# A minibinder against a Mytilus C1q domain-containing protein

The binder covered a largely hydrophobic β-sheet face of a C1q domain-containing protein from Mytilus, along with the loops at one end. One binder strand paired with an exposed target strand, and the binder's two helices lay over the neighbouring surface. All structures here were modelled, so every effect on binding is a prediction and not a measurement.

Target sequence: MRAATLQTFLHLQQQIDNSTEQVVMTAHPSSSSTKTGIIKFDNVAFSVGIANLSAFKSSGKFVCEKEGLYLFSVSIVSATNHAYFSMYQNNNVLSYTYIGYNSNNPSTLRYTGTAVHALQLRLNDSVWVYYDVPFHVESGFWSTFTIAKIK

Starting binder: SKEELKEIEKILKQRAKDFEKEYNVKIDQDSKISKDGKSLSLNFVFSPKKNGKKLTEEELAEIVNKFIEFIFESAQQ

Each step made substitutions in the reference, the best design up to then. Substituted residues are always the binder's, and their contact partners are the target's unless stated otherwise.

## The pairing strand and the helices

Step 1 made S41N+V64E. Ser41, on the pairing strand, had hydrogen-bonded to His117, while Val64, on the second helix, grazed Ser75, Thr112 and Thr114. Predicted affinity fell sharply. Asn41 kept the hydrogen bond and Glu64 made one to Ser75, but partly burying a charge may have cost more than it returned.

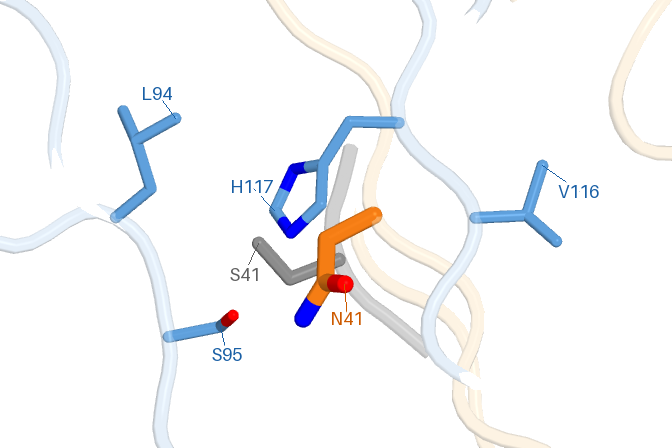
S41N near target Ser95 and His117, with the old side chain gray, the new one orange and target residues blue. Throughout, dashed lines are the polar contacts of just the one model drawn; the text goes by what most predictions agree on, which may be fewer bonds.

Step 2 combined L12D+L55V+I68Y. Leu12, on the first helix, had brushed Leu71 and Val116, loop residue Leu55 had brushed Tyr101, and Ile68 had rested on Ser73. The variant was far inferior by the score and had no reliable pose. A charge in greasy surroundings or a crowding tyrosine could explain this.

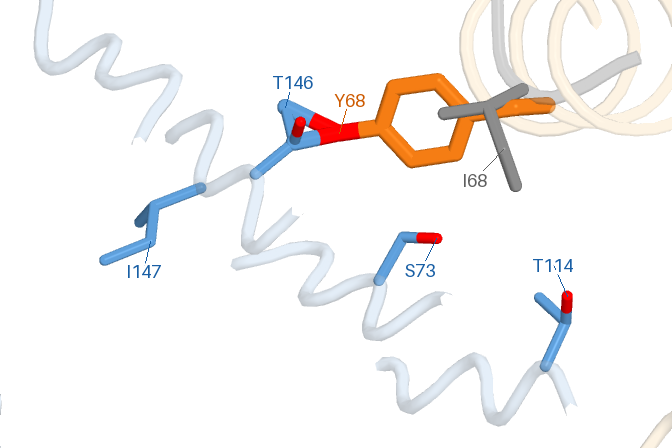
I68Y with target Ser73, Thr114, Thr146 and Ile147.

Step 3 was S39P+F46K+A75L. Strand residue Ser39 had lightly touched Leu94, Ala118 and Leu119, Phe46 had skimmed Tyr101 and Thr114, and Ala75 had sat against Ile150. A large predicted loss followed, again without a trustworthy pose. Proline suits strands poorly, though either companion could have contributed.

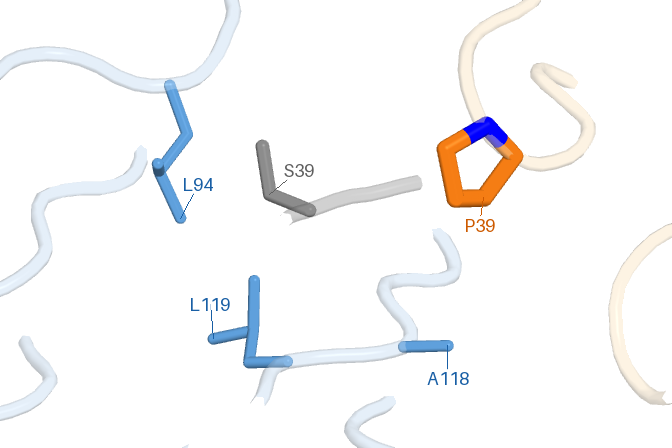
S39P laid onto the earlier design's pose, near target Leu94, Ala118 and Leu119.

## The Arg110 loop and the His117 side of the strand

Step 4 changed the second helix with E57S+A61S+Q76L. Glu57 had hydrogen-bonded to the backbone of Leu109 and Arg110, Ala61 had leaned on Trp142, and Gln76 had just reached Ala148. Predicted affinity rose, and all three substitutions entered the reference. Ser57 still bonded to the Arg110 backbone, Ser61 stayed on Trp142, and Leu76 met Val24. The added hydrophobic contact may have helped, but it was not tested alone.

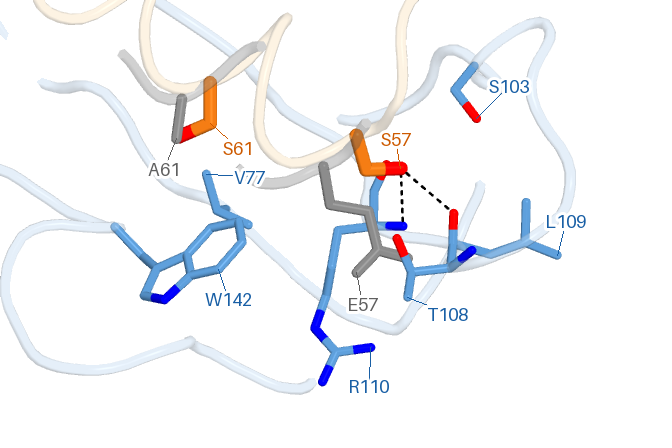
E57S+A61S beside target Leu109, Arg110 and Trp142.

Step 5, S41D+S47A, replaced the serine bonded to His117 and another that grazed Tyr101. By the score it was much inferior. Asp41 kept the bond and pressed on Ser95, and Ala47 lay against Tyr101, but binder Asn43 and Ser57 lost hydrogen bonds to the target backbone. A larger residue at 41 may have disturbed the fit.

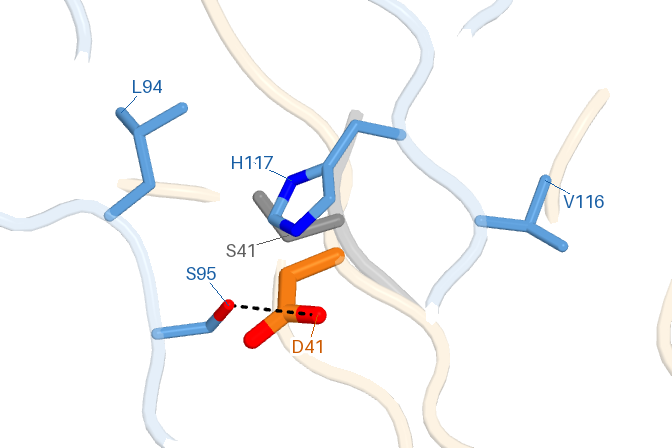
S41D with target Leu94, Ser95, Val116 and His117.

Step 6 introduced K38R+S57D+V64A. Loop residue Lys38 had paired with Gln120 through its backbone, Ser57 had held Arg110, and Val64 had made only glancing contacts. Predicted affinity was essentially unchanged, so the reference stayed. Arg38 added contacts with Gln120 and Arg122, Asp57 reached Leu109 and Trp142, and Ala64 remained marginal. Extra contacts brought no net benefit.

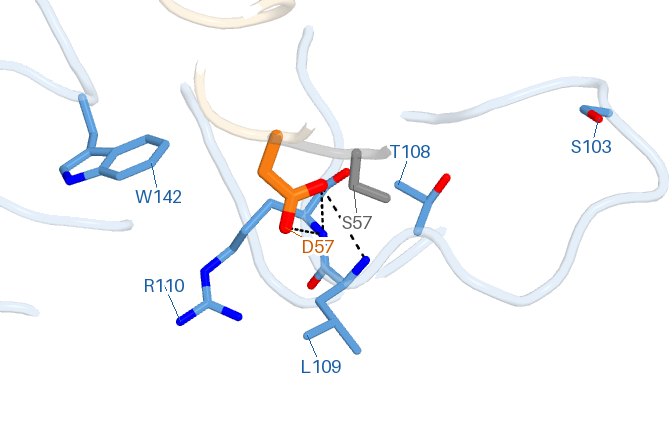
S57D near target Leu109, Arg110 and Trp142.

In step 7, S41R+K49M+K54M replaced the His117 partner and two loop lysines that had skimmed Asn104. The result was a predicted loss. The methionines settled on Tyr101 and Leu109, but Arg41 lay against Ser95 and His117 without a hydrogen bond. Binder Ile68 also left Ser73, suggesting a less snug helix.

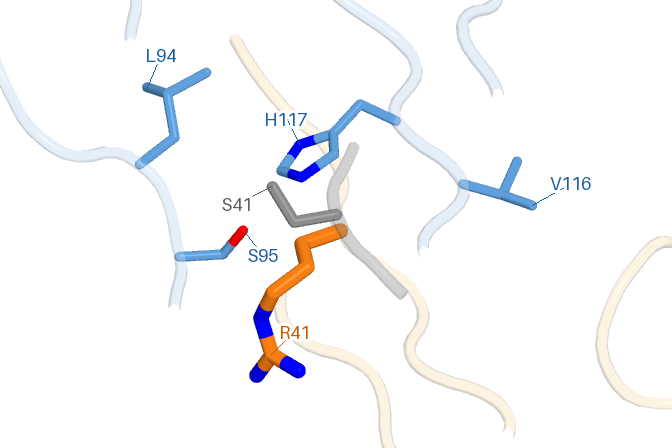
S41R with target Ser95 and His117.

## The sheet face around Val116 and Ala118

Step 8 made K38H+L40Y+L55M. Lys38 had paired with Gln120, Leu40 had both paired with and rested on Ala118, and Leu55 had brushed Asn104 and Asn105. Predicted affinity dropped steeply, and no dependable pose emerged. Tyrosine may have been too bulky beside Ala118.

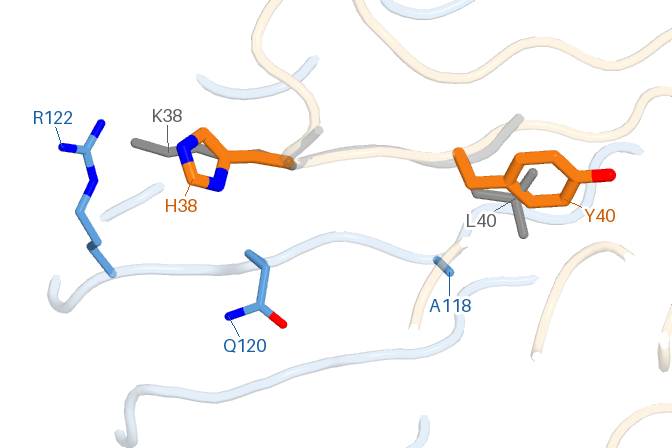
L40Y+K38H near target Ala118, Gln120 and Arg122.

Step 9 was F44H+A75Q. Phe44 had paired with Thr114 and covered it and Val116, while Ala75 only grazed Ile150. The predicted loss was large. His44 kept those contacts and added a hydrogen bond, and Gln75 reached Leu71, but binder Ile68 slipped off Ser73. Both substitutions put polar groups against hydrophobic surface, a likely cost.

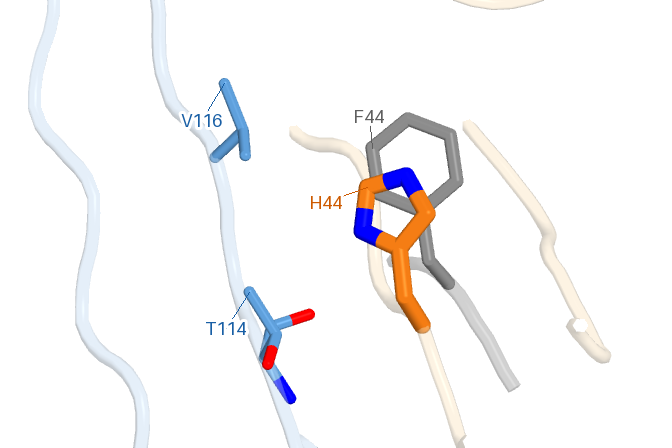
F44H over target Thr114 and Val116.

Step 10 tried L42K+E58R+L76S, where the old side chains had lain on Val116, Trp142 and Val24 respectively. It was inferior by the score. Lys42 retained only its backbone pairing, Arg58 stayed on Trp142, and Ser76 had no lasting contact. A charge beside Val116 or the missing leucine at the helix end may have been responsible.

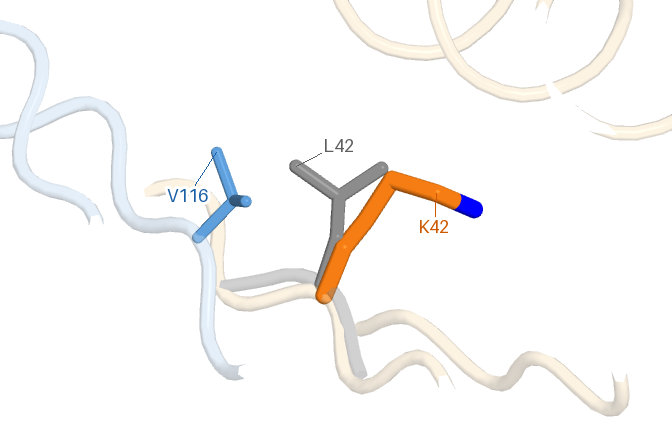
L42K beside target Val116.

Step 11 brought L5E+L12V+I71V. All three had made light contacts: Leu5 with Leu69 and Ala118, Leu12 with Leu71 and Val116, and Ile71 with Leu71. Predicted affinity fell a long way. The pose shifted, Val12 lost contact, Glu5 and Val71 stayed peripheral, and binder Leu40 came off Ala118. The original residues probably supported the binder's own core.

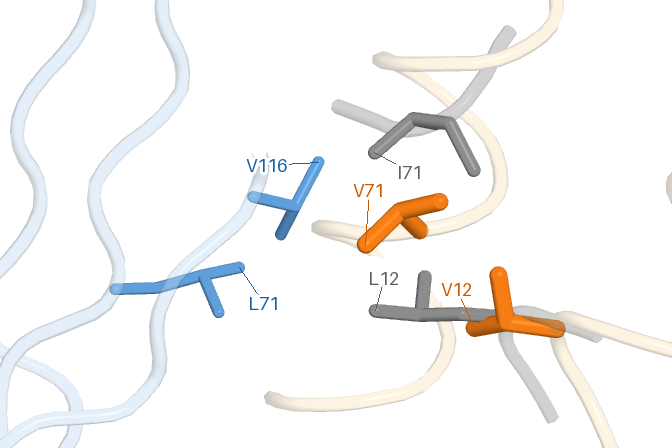
I71V+L12V near target Leu71 and Val116.

Step 12, F46L+K54Y+V64Q, altered light contacts from Phe46 to Tyr101 and Thr114, Lys54 to Asn104, and Val64 to Ser75, Thr112 and Thr114. It gave a predicted loss. Leu46 stayed marginal, Tyr54 reached Ser107 and Thr108, and Gln64 hydrogen-bonded to Thr112, while binder Ser57 lost its bond to Arg110. Like glutamate earlier, glutamine may have been too long and polar for position 64.

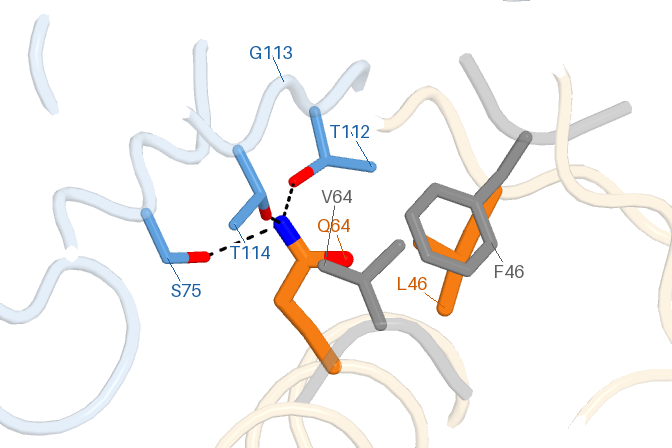
V64Q+F46L with target Ser75, Thr112 and Thr114.

Step 13 combined L5Y+I8V+L55K. Leu5 and Ile8 had skimmed Leu69 and Ala118, Ile8 also Ile150, and Leu55 had skimmed Asn104 and Asn105. The score rated it far inferior. Tyr5 took over the Ala118 contact from binder Leu40, while Val8 and Lys55 made no steady contacts. The ring may have displaced the strand's side chain.

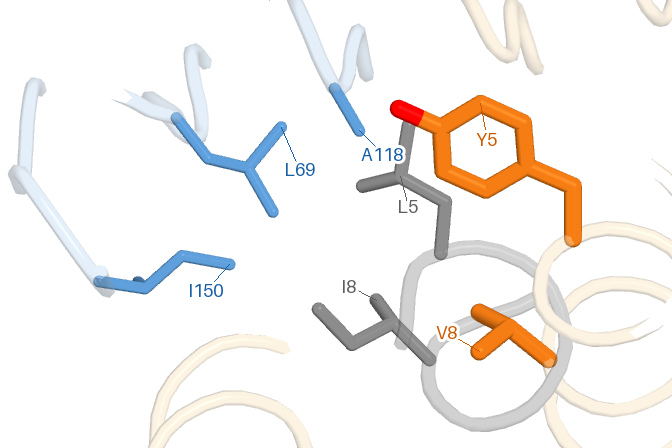
L5Y+I8V near target Leu69, Ala118 and Ile150.

## The second helix and the pairing strand

Step 14 was S39T+S47G+S57E. Ser39 had brushed Leu94, Ala118 and Leu119, Ser47 had brushed Tyr101, and Ser57 had bonded to Arg110. Predicted affinity fell. Thr39 rested on Leu94 and Gly47 stayed peripheral. Glu57 touched Arg110 and Trp142 but lacked the backbone hydrogen bond it had made in the starting design. That, or a strand loosened by glycine, could account for the loss.

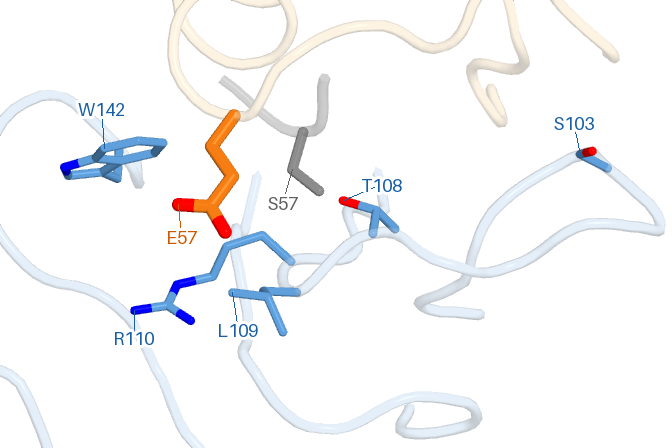
S57E beside target Arg110 and Trp142.

In step 15, K32L+S57R+I71V replaced Lys32, which had no steady partner, Ser57 at Arg110, and Ile71 near Leu71. This design was inferior by the score. Leu32 stayed clear of the target and Val71 met Val116. Arg57 formed a salt bridge with Glu138 but lost the backbone bond and sat close to Arg110, where repulsion may have outweighed the bridge.

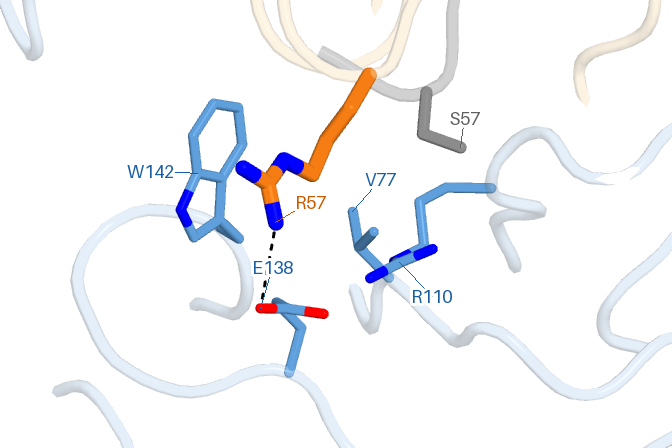
S57R with target Arg110, Glu138 and Trp142, the old binder laid onto the new pose.

Step 16 made S47W+L60Q+F72L. Ser47 and Leu60 had grazed Tyr101, whereas binder Phe72 had covered target residues Leu71 to Ser73 and Thr146 to Ala148. There was a large predicted loss. Trp47 lay on Tyr101 and Gln60 bonded to Thr112, but Leu72 scarcely reached the sheet and the pose moved. The broad ring had probably anchored the helix.

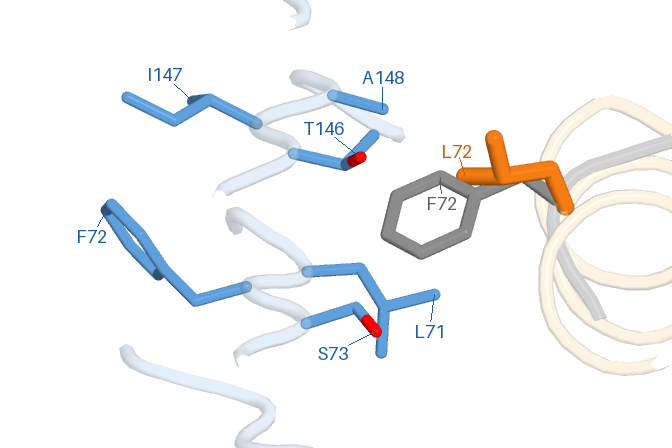
F72L over target Leu71, Phe72, Ser73 and Thr146 to Ala148.

Step 17 tried L40Y+E58A+L76H, replacing side chains that rested on Ala118, Trp142 and Val24 respectively. Predicted affinity plunged, leaving no credible pose. L40Y had appeared with different companions in step 8 with the same result, which strengthened the suspicion of crowding.

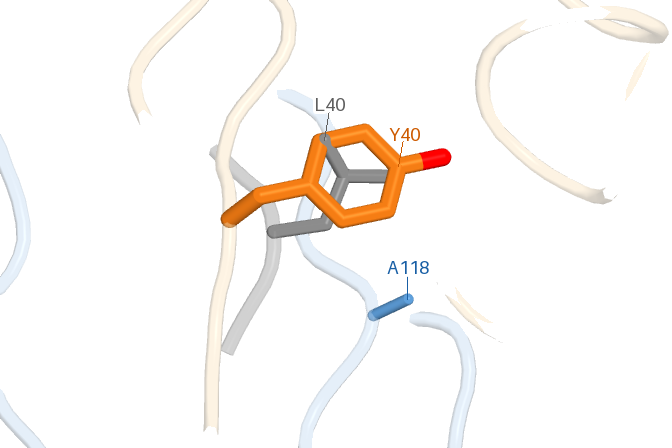
L40Y laid onto the earlier design's pose, beside target Ala118.

## The edge near Gln120 and Lys151

Step 18 introduced K38R+L42M+L60I. Lys38 had paired with Gln120, Leu42 had paired with and rested on Val116, and Leu60 had grazed Tyr101. It was superior by the score and became the reference. Arg38 again gained contacts with Gln120 and Arg122, despite the like charge. Met42 kept only the backbone pairing, and Ile60 met Asn102 and Ser103. A closer fit to that loop may have helped, though no substitution was isolated.

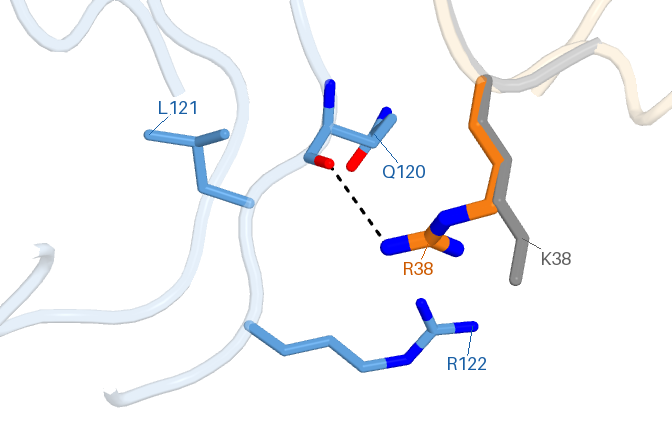
K38R with target Gln120, Leu121 and Arg122.

Step 19 changed the first helix with E4L+L12I. Glu4 had formed a salt bridge with Lys151, and Leu12 had brushed Val116. The outcome was a predicted gain, and both substitutions were kept. Leu4 lay against Leu69 and Lys151, while Ile12 remained a light contact. Hydrophobic packing may have been worth more than an exposed salt bridge.

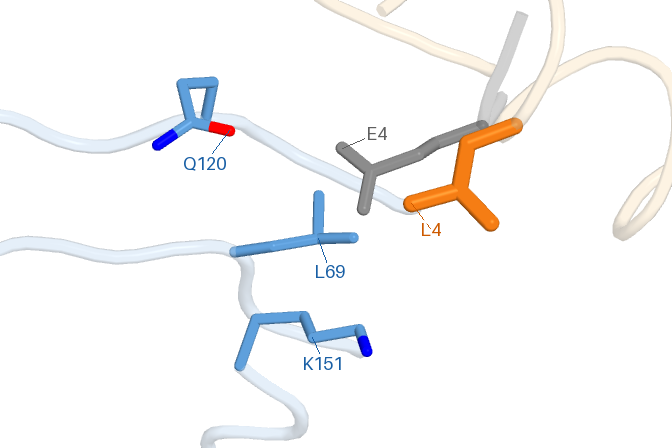
E4L near target Leu69, Gln120 and Lys151.

## The whole interface

The best design came from step 19 and carried E4L+L12I+K38R+L42M+E57S+L60I+A61S+Q76L. It was far superior to the start by the score, with a confidently modelled interface.

Final binder: SKELLKEIEKIIKQRAKDFEKEYNVKIDQDSKISKDGRSLSMNFVFSPKKNGKKLTSEEISEIVNKFIEFIFESALQ

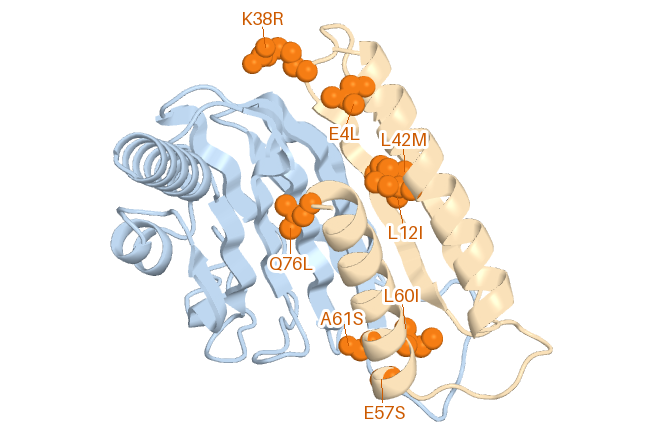
The final complex, with the target pale blue, the binder pale orange and side chains that differ from the start as orange spheres.

Because substitutions came in groups, preferences at single positions remain inferences. The predictions favored a binder strand whose residues 38, 40, 42 and 44 paired with target Gln120, Ala118, Val116 and Thr114. Its preferred side chains were leucine at 40, methionine or leucine at 42, phenylalanine at 44 and a small serine at 41 for His117.

On the second helix, the predictions favored Phe72 spread over the sheet, Ile68 beside it, small nonpolar residues at 64 and 75, and leucine at 76. Position 57 did best with a short side chain bonding to the Arg110 backbone, while Glu58 and Ser61 covered Trp142. On the first helix, leucine at 4 suited target Leu69 and Lys151.

The predictions argued against tyrosine at 40, larger residues at 41, arginine at 57, and polar or charged groups facing the hydrophobic sheet. They also disfavored shrinking Phe72 or the binder's aliphatic residues at 8, 12 and 71.